The starting design is a 126-residue nanobody directed at excinuclease ABC subunit C from Bacteroidota, possibly a single domain of that protein.

Target: MEIGVYILYCRNERFYVGSTNDLERRIFSHQNGYVKATKNILPIKLVAFIPCSDLKSARQFEYKIKKMKSRKYTEQLVLEYAV

Starting design: QVQLVESGGGLVQAGDSLRLSCAASGRLFSIFSMGWFRQALGKEREFVAVIIGLGGSTYYTDSVKGRFTISRDNAKNTVYLQMNSLKPEDTAVYYCARANWFEGSSSLEESEVDYWGQGTQVTVSS

Modelled complex:
């Protein structure tokens, strides 16, 4: 139901940025180790969520965040969109 | 950013029941684990019960098993603690807690709590 970009804080003290059209299902998958990118750095915490109008917009914003390659920028997003 | 507001506390007699409620503000309530802690006068705050987000598993401290039931209503952003067969030793301030906790556990640690309520007093007289 929830569509947007989410930010996880992981055991390795790094952020993971992802996008989804169903936040609950996606977080469940991360939590249960079904997501290759995060299965070895559990536990994870949902620290931010940025609502988007559709999955296409969410994927575009996720891509922008990843291209920035900036922890500082990601931390600013966490402050603005904290959950 | 998130506020937790407990209600339902009061003075009751041994053997009575009470239902505590905790209303949470904010979005995405269903994702987060919710719990109850309590603190008796002169003692450290202790874990009582937790209901896990995204799965709904429940865990209880041993002294309340079979008497207390934690539940949640995600549409109302509310978690409940039904307390039956109350004893004087249940007297405490009860705190609602939200945790950003995604792995299963038999209890909730205070270090996992990101938001606390202000507490509601439950007093059980003999």
């Amino acid at each position: 139901m929830e569509i947007g970009v989410y930010i996880l804080y992981c055991r390795n003290e790094r952020f993971y940025v992802g996008s989804t059209n169903d936040l609950e299902r996606r977080i469940f998958s991360h939590q249960n180790g079904y997501v290759k990118a995060t299965k070895n750095i559990l536990p994870i915490k949902l620290v931010a969520f940025i609502p988007c109008s559709d999955l296409k917009s969410a994927r575009q914003f996720e891509y922008k965040i990843k291209k920035m390659k900036s922890r500082k920028y990601t931390e600013q997003l966490v402050l603005e969109y904290a959950v | 950013q998130v506020q937790l507001v407990e209600s339902g506390g009061g003075l009751v007699q041994a053997g009575d029941s009470l239902r505590l409620s905790c209303a949470a503000s904010g979005r995405l309530f269903s994702i987060f684990s919710m719990g109850w802690f309590r603190q008796a006068l002169g003692k450290e705050r202790e874990f009582v019960a937790v209901i896990i987000g995204l799965g709904g598993s429940t865990y209880y401290t041993d002294s309340v098993k079979g008497r207390f039931t934690i539940s949640r209503d995600n549409a109302k952003n509310t978690v409940y603690l039904q307390m039956n067969s109350l004893k004087p030793e249940d007297t405490a301030v009860y705190y609602c807690a939200r945790a950003n906790w995604f792995e299963g556990s038999s209890s909730l640690e205070e270090s996992e709590v990101d938001y606390w309520g202000q507490g509601t007093q439950v007093t059980v007289s003999s």

Numbering is sequential along each chain, not by an antibody scheme. The binder's CDR1 lies across target Glu2, Leu23, Glu24, Ile27, Leu46, Phe49 and Val83. CDR2 meets the target helix at Glu24, Ile27 and Phe28, while CDR3 spans helical Ile27 and Gln31 and the strand from Ile44 to Leu46. All structures and changes in binding are computed, not measured.

## Candidate 1: N100R + F102L

In CDR3, Asn100 packs against target Lys45 and hydrogen-bonds to the Leu46 backbone. Binder Phe102 contacts target Ile27, Gln31, Ile44, Lys45 and Leu46. The pair is predicted to bind far more weakly than the starting design. No reliable pose emerges. Arginine beside Lys45 may be repelled, and leucine covers less surface, but their effects cannot be separated.

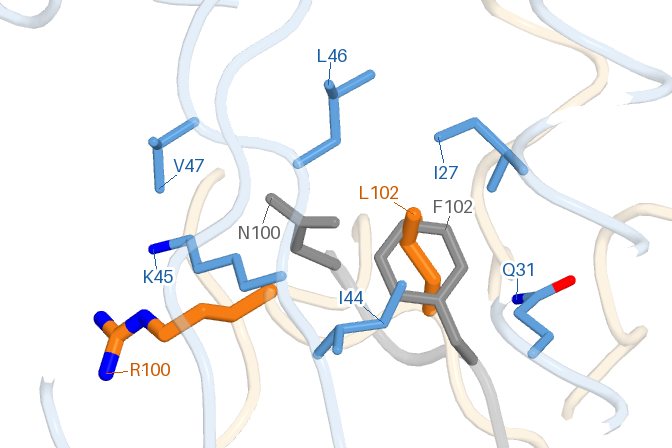
N100R + F102L near target Gln31, Lys45 and Leu46, with old side chains gray, new ones orange and target residues blue. These views use one predicted model apiece and draw its polar contacts as dashes; the text follows the consensus of the predictions, so the two can differ.

## Candidate 2: L28R

Leu28 in CDR1 rests against target Glu2, Leu23, Phe49 and Val83. With L28R, predicted binding gets much worse. The model cannot place the binder with confidence, probably because a charged group suits this mostly nonpolar patch poorly, even with Glu2 nearby.

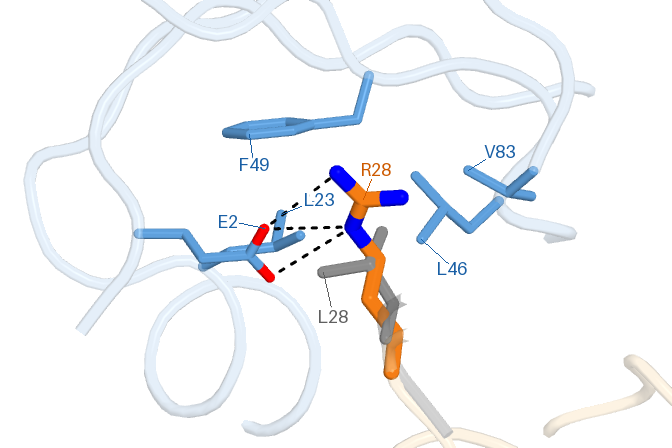
L28R near target Glu2, Leu23, Phe49 and Val83.

## Candidate 3: F102D

Binder Phe102 bridges the target's helix and strand, and its backbone hydrogen-bonds to target Gln31. Once aspartate replaces it, binding is expected to fall sharply. The pose becomes uncertain. A short carboxylate is presumably a poor replacement for a ring lying against target Ile27, Ile44 and Leu46.

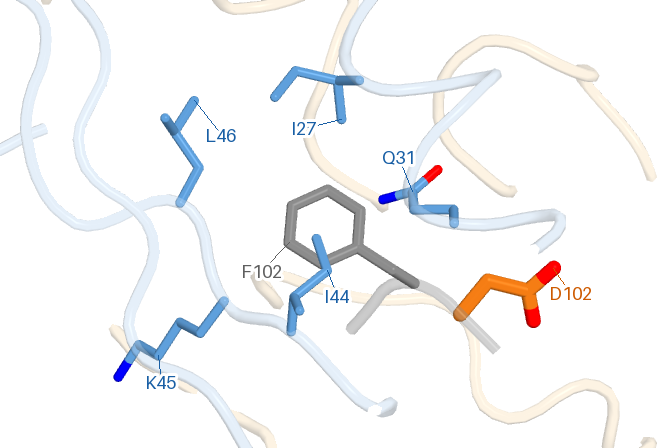
F102D near target Ile27, Gln31, Ile44 and Leu46.

## Candidate 4: N100R + E103Y

Binder Asn100 holds the target strand, and Glu103, also in CDR3, touches target Pro43. The predicted change in binding is a large decrease. No dependable pose is found. N100R is shared with candidate 1, which casts suspicion on it without isolating it.

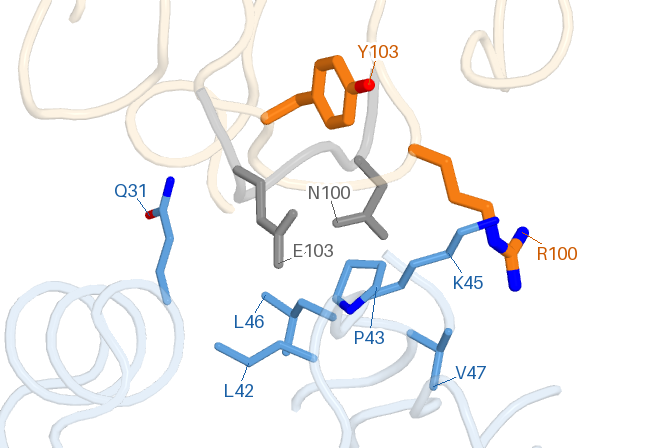
N100R + E103Y laid onto the earlier design's pose, near target Pro43, Lys45 and Leu46.

## Candidate 5: W101L

Trp101 in CDR3 only grazes target Gln31. Modelled binding goes up with W101L, and this becomes the best design so far. Leu101 packs against target Ile27, Gln31, Ile44 and Lys45, a surface that binder Phe102 covers in the starting design, and binder Phe32 gains contact with target Leu46. The smaller, branched side chain appears to fit between helix and strand where the indole does not.

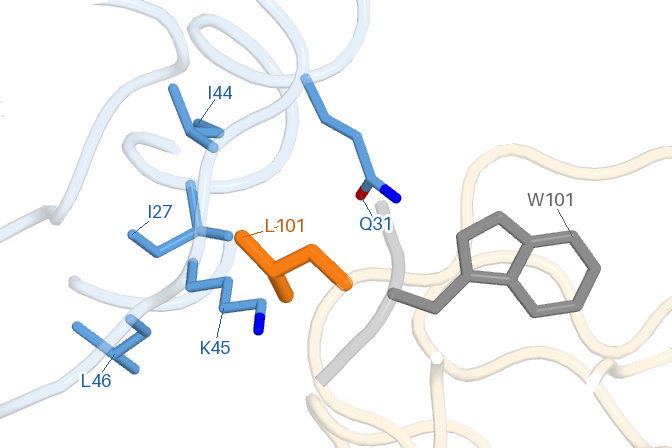
W101L near target Ile27, Gln31, Ile44 and Lys45.

## Candidate 6: I31T

In the design now carrying W101L, CDR1 residue Ile31 packs against target Leu23, Glu24 and Leu46. I31T is predicted to bind far less well than the best design so far. Threonine loses Leu23 and only brushes the other two, although binder Leu101 gains contact with Leu46. The site likely needs isoleucine's greater nonpolar bulk.

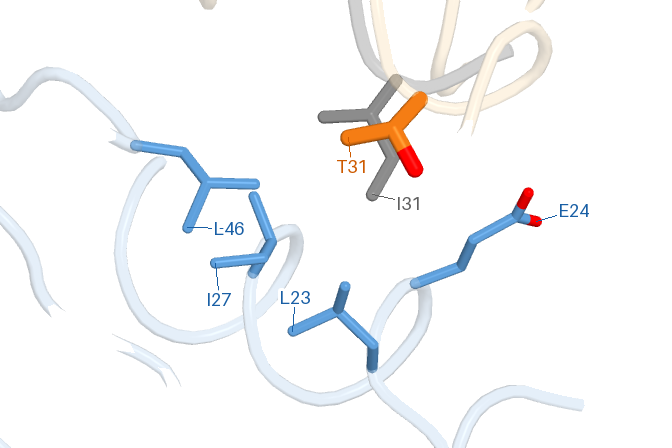
I31T near target Leu23, Glu24 and Leu46.

## Candidate 7: I31W + F32I

Binder Ile31 and its neighbor Phe32 both touch target Leu46, and Phe32 also reaches target Val83. For this pair, computed binding gets much worse. There is no trustworthy pose. Tryptophan may crowd the target helix, or isoleucine may fall short of the surface the phenyl ring covers.

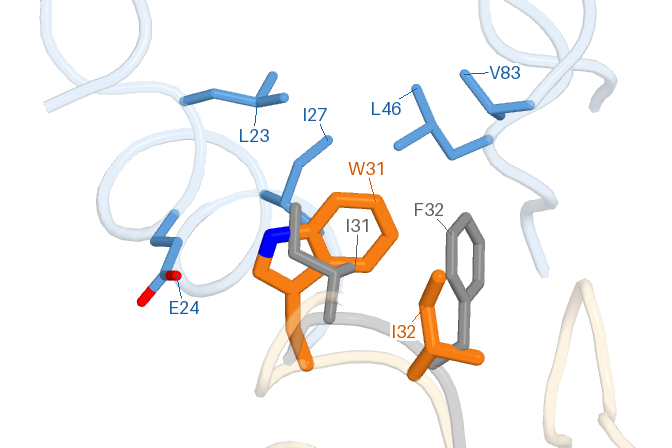
I31W + F32I laid onto the earlier design's pose, near target Leu23, Leu46 and Val83.

## Candidate 8: R27Y + E103R

Arg27 in CDR1 forms a salt bridge with target Glu2 and packs against Phe49, while binder Glu103 touches target Pro43. With both replaced, binding is expected to drop steeply. The binder has no well-defined placement. Tyrosine cannot keep the salt bridge, a plausible cause, though R27Y is not tested alone.

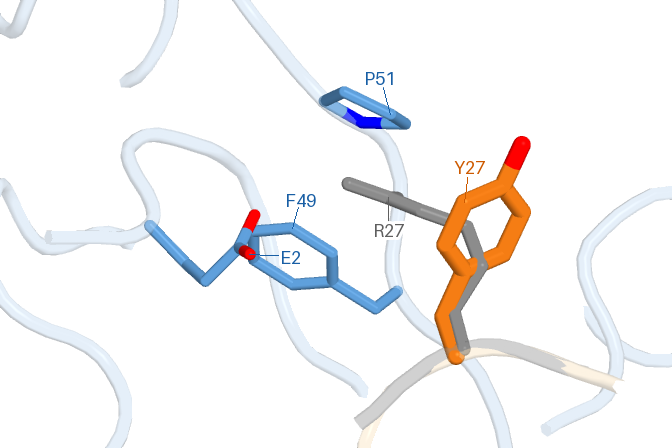
R27Y from the paired substitution, laid onto the earlier design's pose near target Glu2, Phe49 and Pro51.

## Candidate 9: N100G + S107K

Binder Asn100 packs against target Lys45 and Leu46 and bonds to the latter's backbone, whereas Ser107 in CDR3 makes no lasting contact. The prediction is a large loss of binding. No firm pose results. N100G is the likelier cause, since glycine removes a contacting side chain and may loosen the loop.

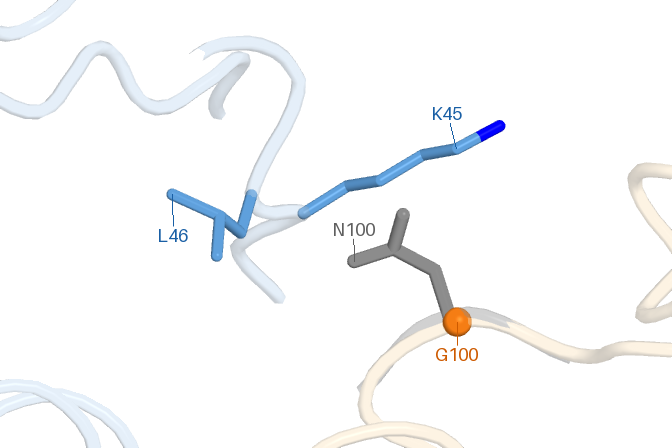
N100G near target Lys45 and Leu46.

## Candidate 10: S30G + N100G

Ser30 in CDR1 hydrogen-bonds to target Glu24, and binder Asn100 to the target's Leu46 backbone. Predicted binding goes far down. The pose is again unresolved. Two similar results with N100G, under different partners, point toward the missing asparagine.

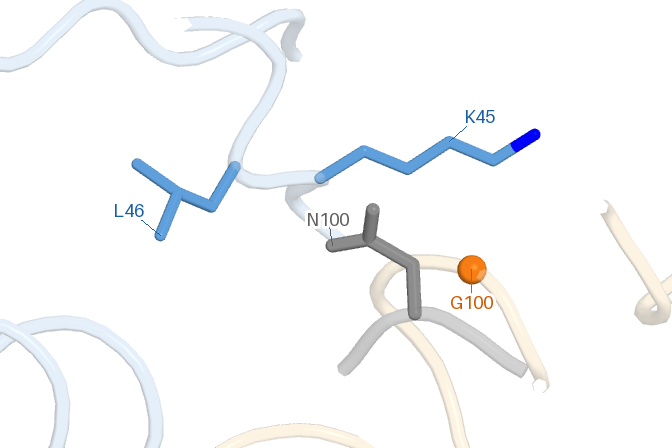
N100G laid onto the earlier design's pose, near target Lys45 and Leu46.

## Candidate 11: S30N + F32W

Binder Ser30 bonds to target Glu24, and binder Phe32 lies against target Leu46 and Val83. This candidate is predicted to bind less well than the best design so far. Asn30 keeps the hydrogen bond and adds packing, and Trp32 retains both partners, but binder Leu28 loses target Val83. The larger side chains may shift CDR1, though neither can be singled out.

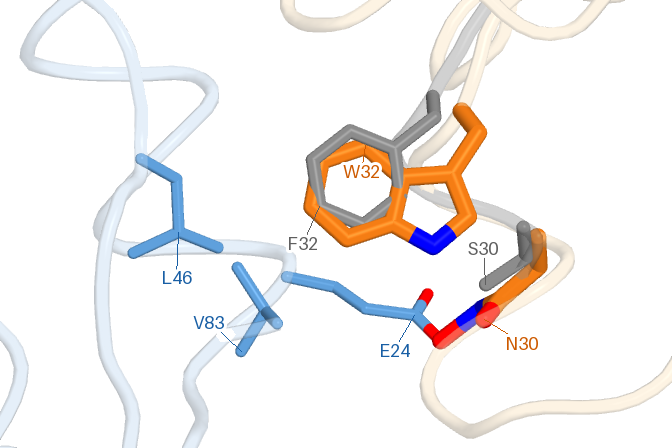
S30N + F32W near target Glu24, Leu46 and Val83.

## Candidate 12: F32L + L101M

Binder Phe32 covers target Leu46 and Val83, and binder Leu101 sits among target Ile27, Gln31, Ile44 and Lys45. Here, modelled binding becomes much weaker. No convincing pose is obtained. Both replacements are nonpolar, suggesting that shape matters at one or both positions.

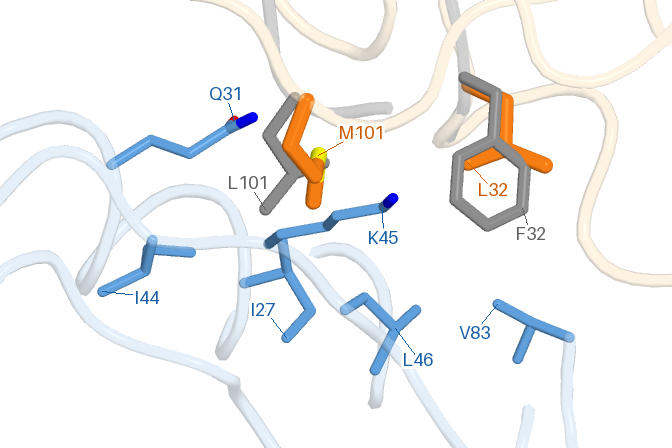
F32L + L101M near target Ile27, Ile44, Leu46 and Val83.

## Candidate 13: F32V + N100L

Binder Phe32 and Asn100 both contact target Leu46, one by packing and the other also through a hydrogen bond. Once both are changed, binding is expected to decrease greatly. The model settles on no clear pose. Valine has less reach than phenylalanine, and leucine's side chain cannot hydrogen-bond; either could be responsible.

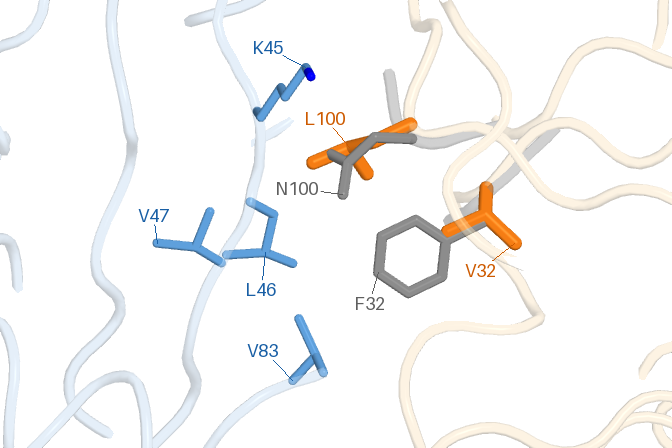
F32V + N100L laid onto the earlier design's pose, near target Lys45, Leu46 and Val83.

## Candidate 14: S30V + I31V

Binder Ser30 and Ile31 both meet target Glu24, with Ile31 extending to target Leu23 and Leu46. The computed effect on binding is a large decrease. The placement is unreliable. Serine's hydroxyl is gone and position 31 is shortened, the latter echoing I31T, but the two effects remain entangled.

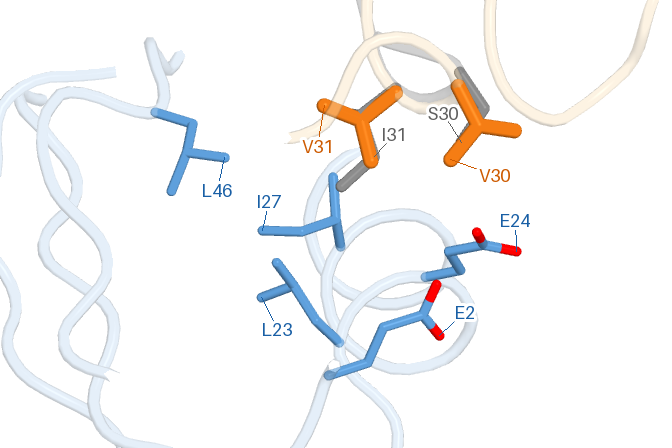
S30V + I31V near target Leu23, Glu24 and Leu46.

## Candidate 15: L54K + Y115L

Leu54 in CDR2 packs against target Glu24, Ile27 and Phe28, while Tyr115 in CDR3 just brushes target Val83. Predicted binding falls a long way. Lys54 only skims Phe28, and Leu115 makes no persistent contact. Binder Leu101 gains a backbone hydrogen bond to target Gln31, but binder Ile31 loses target Leu23 and Leu46, and binder Phe32 also loses Leu46. Lysine on the nonpolar helix face is the more plausible cause, though it is not isolated.

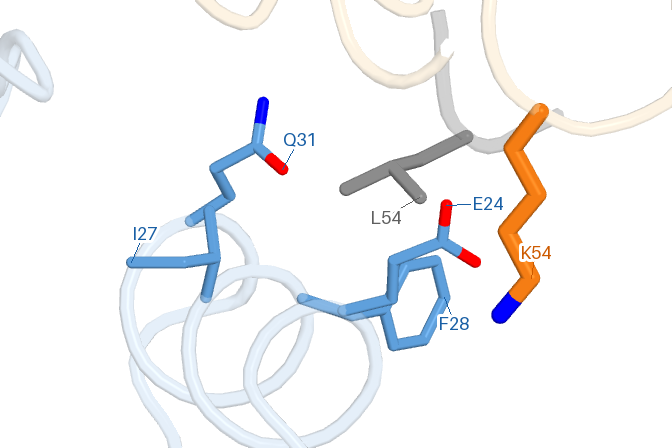
L54K near target Glu24, Ile27 and Phe28.

## Candidate 16: N100G + F102Y

Binder Asn100 contacts the target strand, while Phe102, in the W101L background, contributes just a backbone hydrogen bond to target Gln31. The pair is predicted to bind far more weakly than the best design so far. It yields no credible pose. This matches the other N100G candidates, so little can be concluded about tyrosine.

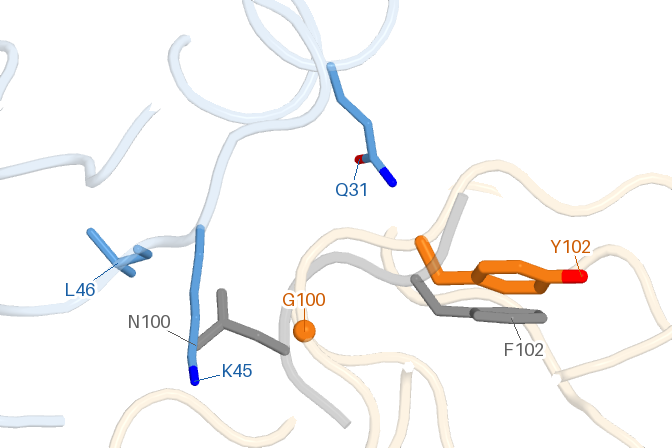
N100G + F102Y near target Gln31, Lys45 and Leu46.

## Candidate 17: F32Y

The ring of binder Phe32 packs against target Leu46 and Val83. With F32Y alone, computed binding gets much worse. The pose is no longer well determined. Only a hydroxyl is added, which suggests a snug nonpolar site with no room or partner for it.

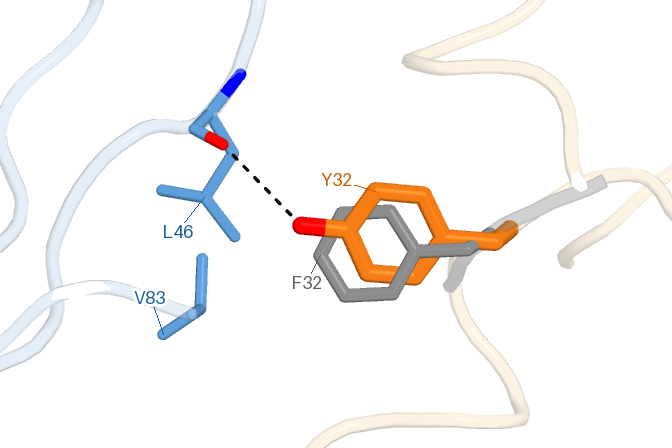
F32Y near target Leu46 and Val83.

## Candidate 18: N100Q

Binder Asn100 packs against target Lys45 and Leu46 and hydrogen-bonds to the Leu46 backbone. With glutamine, binding is expected to decrease sharply. Gln100 keeps the hydrogen bond and Lys45 but no longer packs against Leu46. Binder Phe32 also loses Leu46, and binder Arg98 loses its hydrogen bond to the target's Val83 backbone. The extra methylene may preserve one bond by pushing the neighbors away.

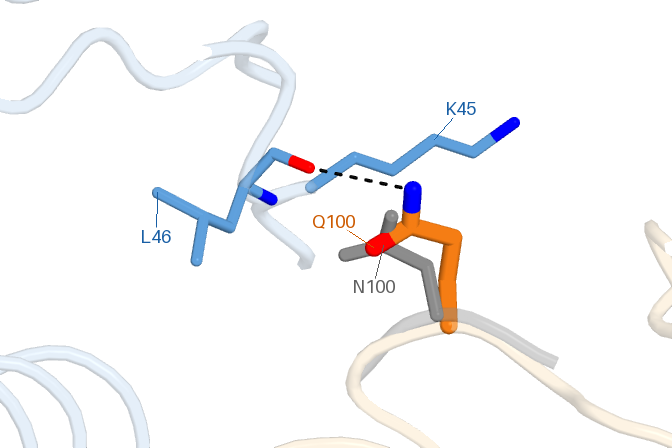
N100Q near target Lys45 and Leu46.

## Candidate 19: S30G + E103R

Binder Ser30 hydrogen-bonds to target Glu24, and binder Glu103 touches target Pro43. Predicted binding goes up, making this the best design so far. Gly30 has no steady contact, and Arg103 packs against target Gln31. Binder Leu101 gains a backbone hydrogen bond to Gln31 and packing with target Leu46, so CDR3 may seat more closely. Neither substitution can be credited alone. Their presence here does suggest that R27Y and N100G drive the losses in candidates 8 and 10.

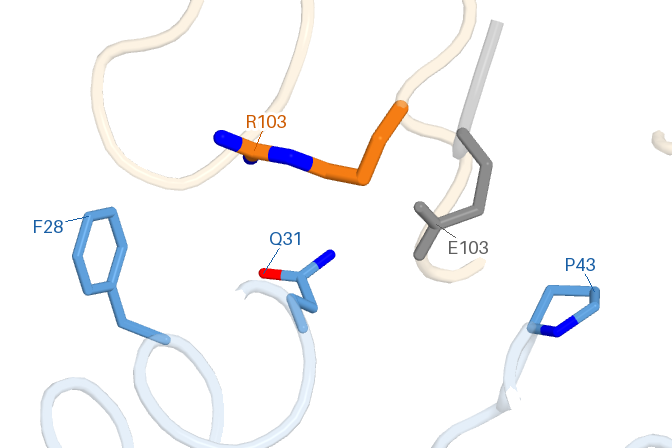
E103R near target Phe28, Gln31 and Pro43.

## The final design

The best design overall carries S30G + W101L + E103R. It is predicted to bind far better than the starting design, with a confidently modelled interface.

Final design: QVQLVESGGGLVQAGDSLRLSCAASGRLFGIFSMGWFRQALGKEREFVAVIIGLGGSTYYTDSVKGRFTISRDNAKNTVYLQMNSLKPEDTAVYYCARANLFRGSSSLEESEVDYWGQGTQVTVSS

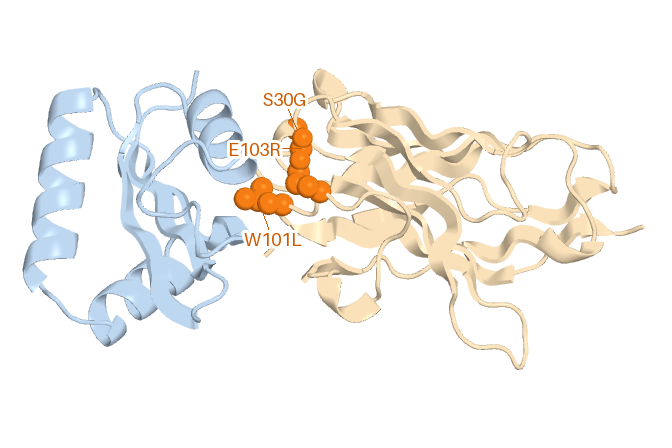
The final complex, with the target pale blue, the binder pale orange and side chains that differ from the start as orange spheres.

## What the target wants

The predictions favor closely fitted nonpolar side chains over the target's helix and adjoining strand. In the binder, these are Leu28 against target Leu23, Phe49 and Val83; Ile31 against Leu23 and Leu46; Phe32 against Leu46 and Val83; and Leu54 against Ile27 and Phe28. At binder position 101, leucine is preferred to tryptophan for the space between target Ile27, Gln31 and Ile44.

Polar contacts complete the modelled interface. Binder Asn100 offers an amide of suitable length for the target's Leu46 backbone, binder Arg27 pairs with target Glu2, and binder Arg98 bonds to the target's Val83 backbone. The hydrogen bond from binder Ser30 appears dispensable, at least when glycine there accompanies Arg103.

The predictions disfavor charge on the nonpolar patches, as with L28R, F102D in the starting design and probably L54K. They also argue against shrinking binder Ile31, adding a hydroxyl to Phe32 or replacing Asn100, since even the modest changes I31T, F32Y and N100Q each carry a large predicted cost.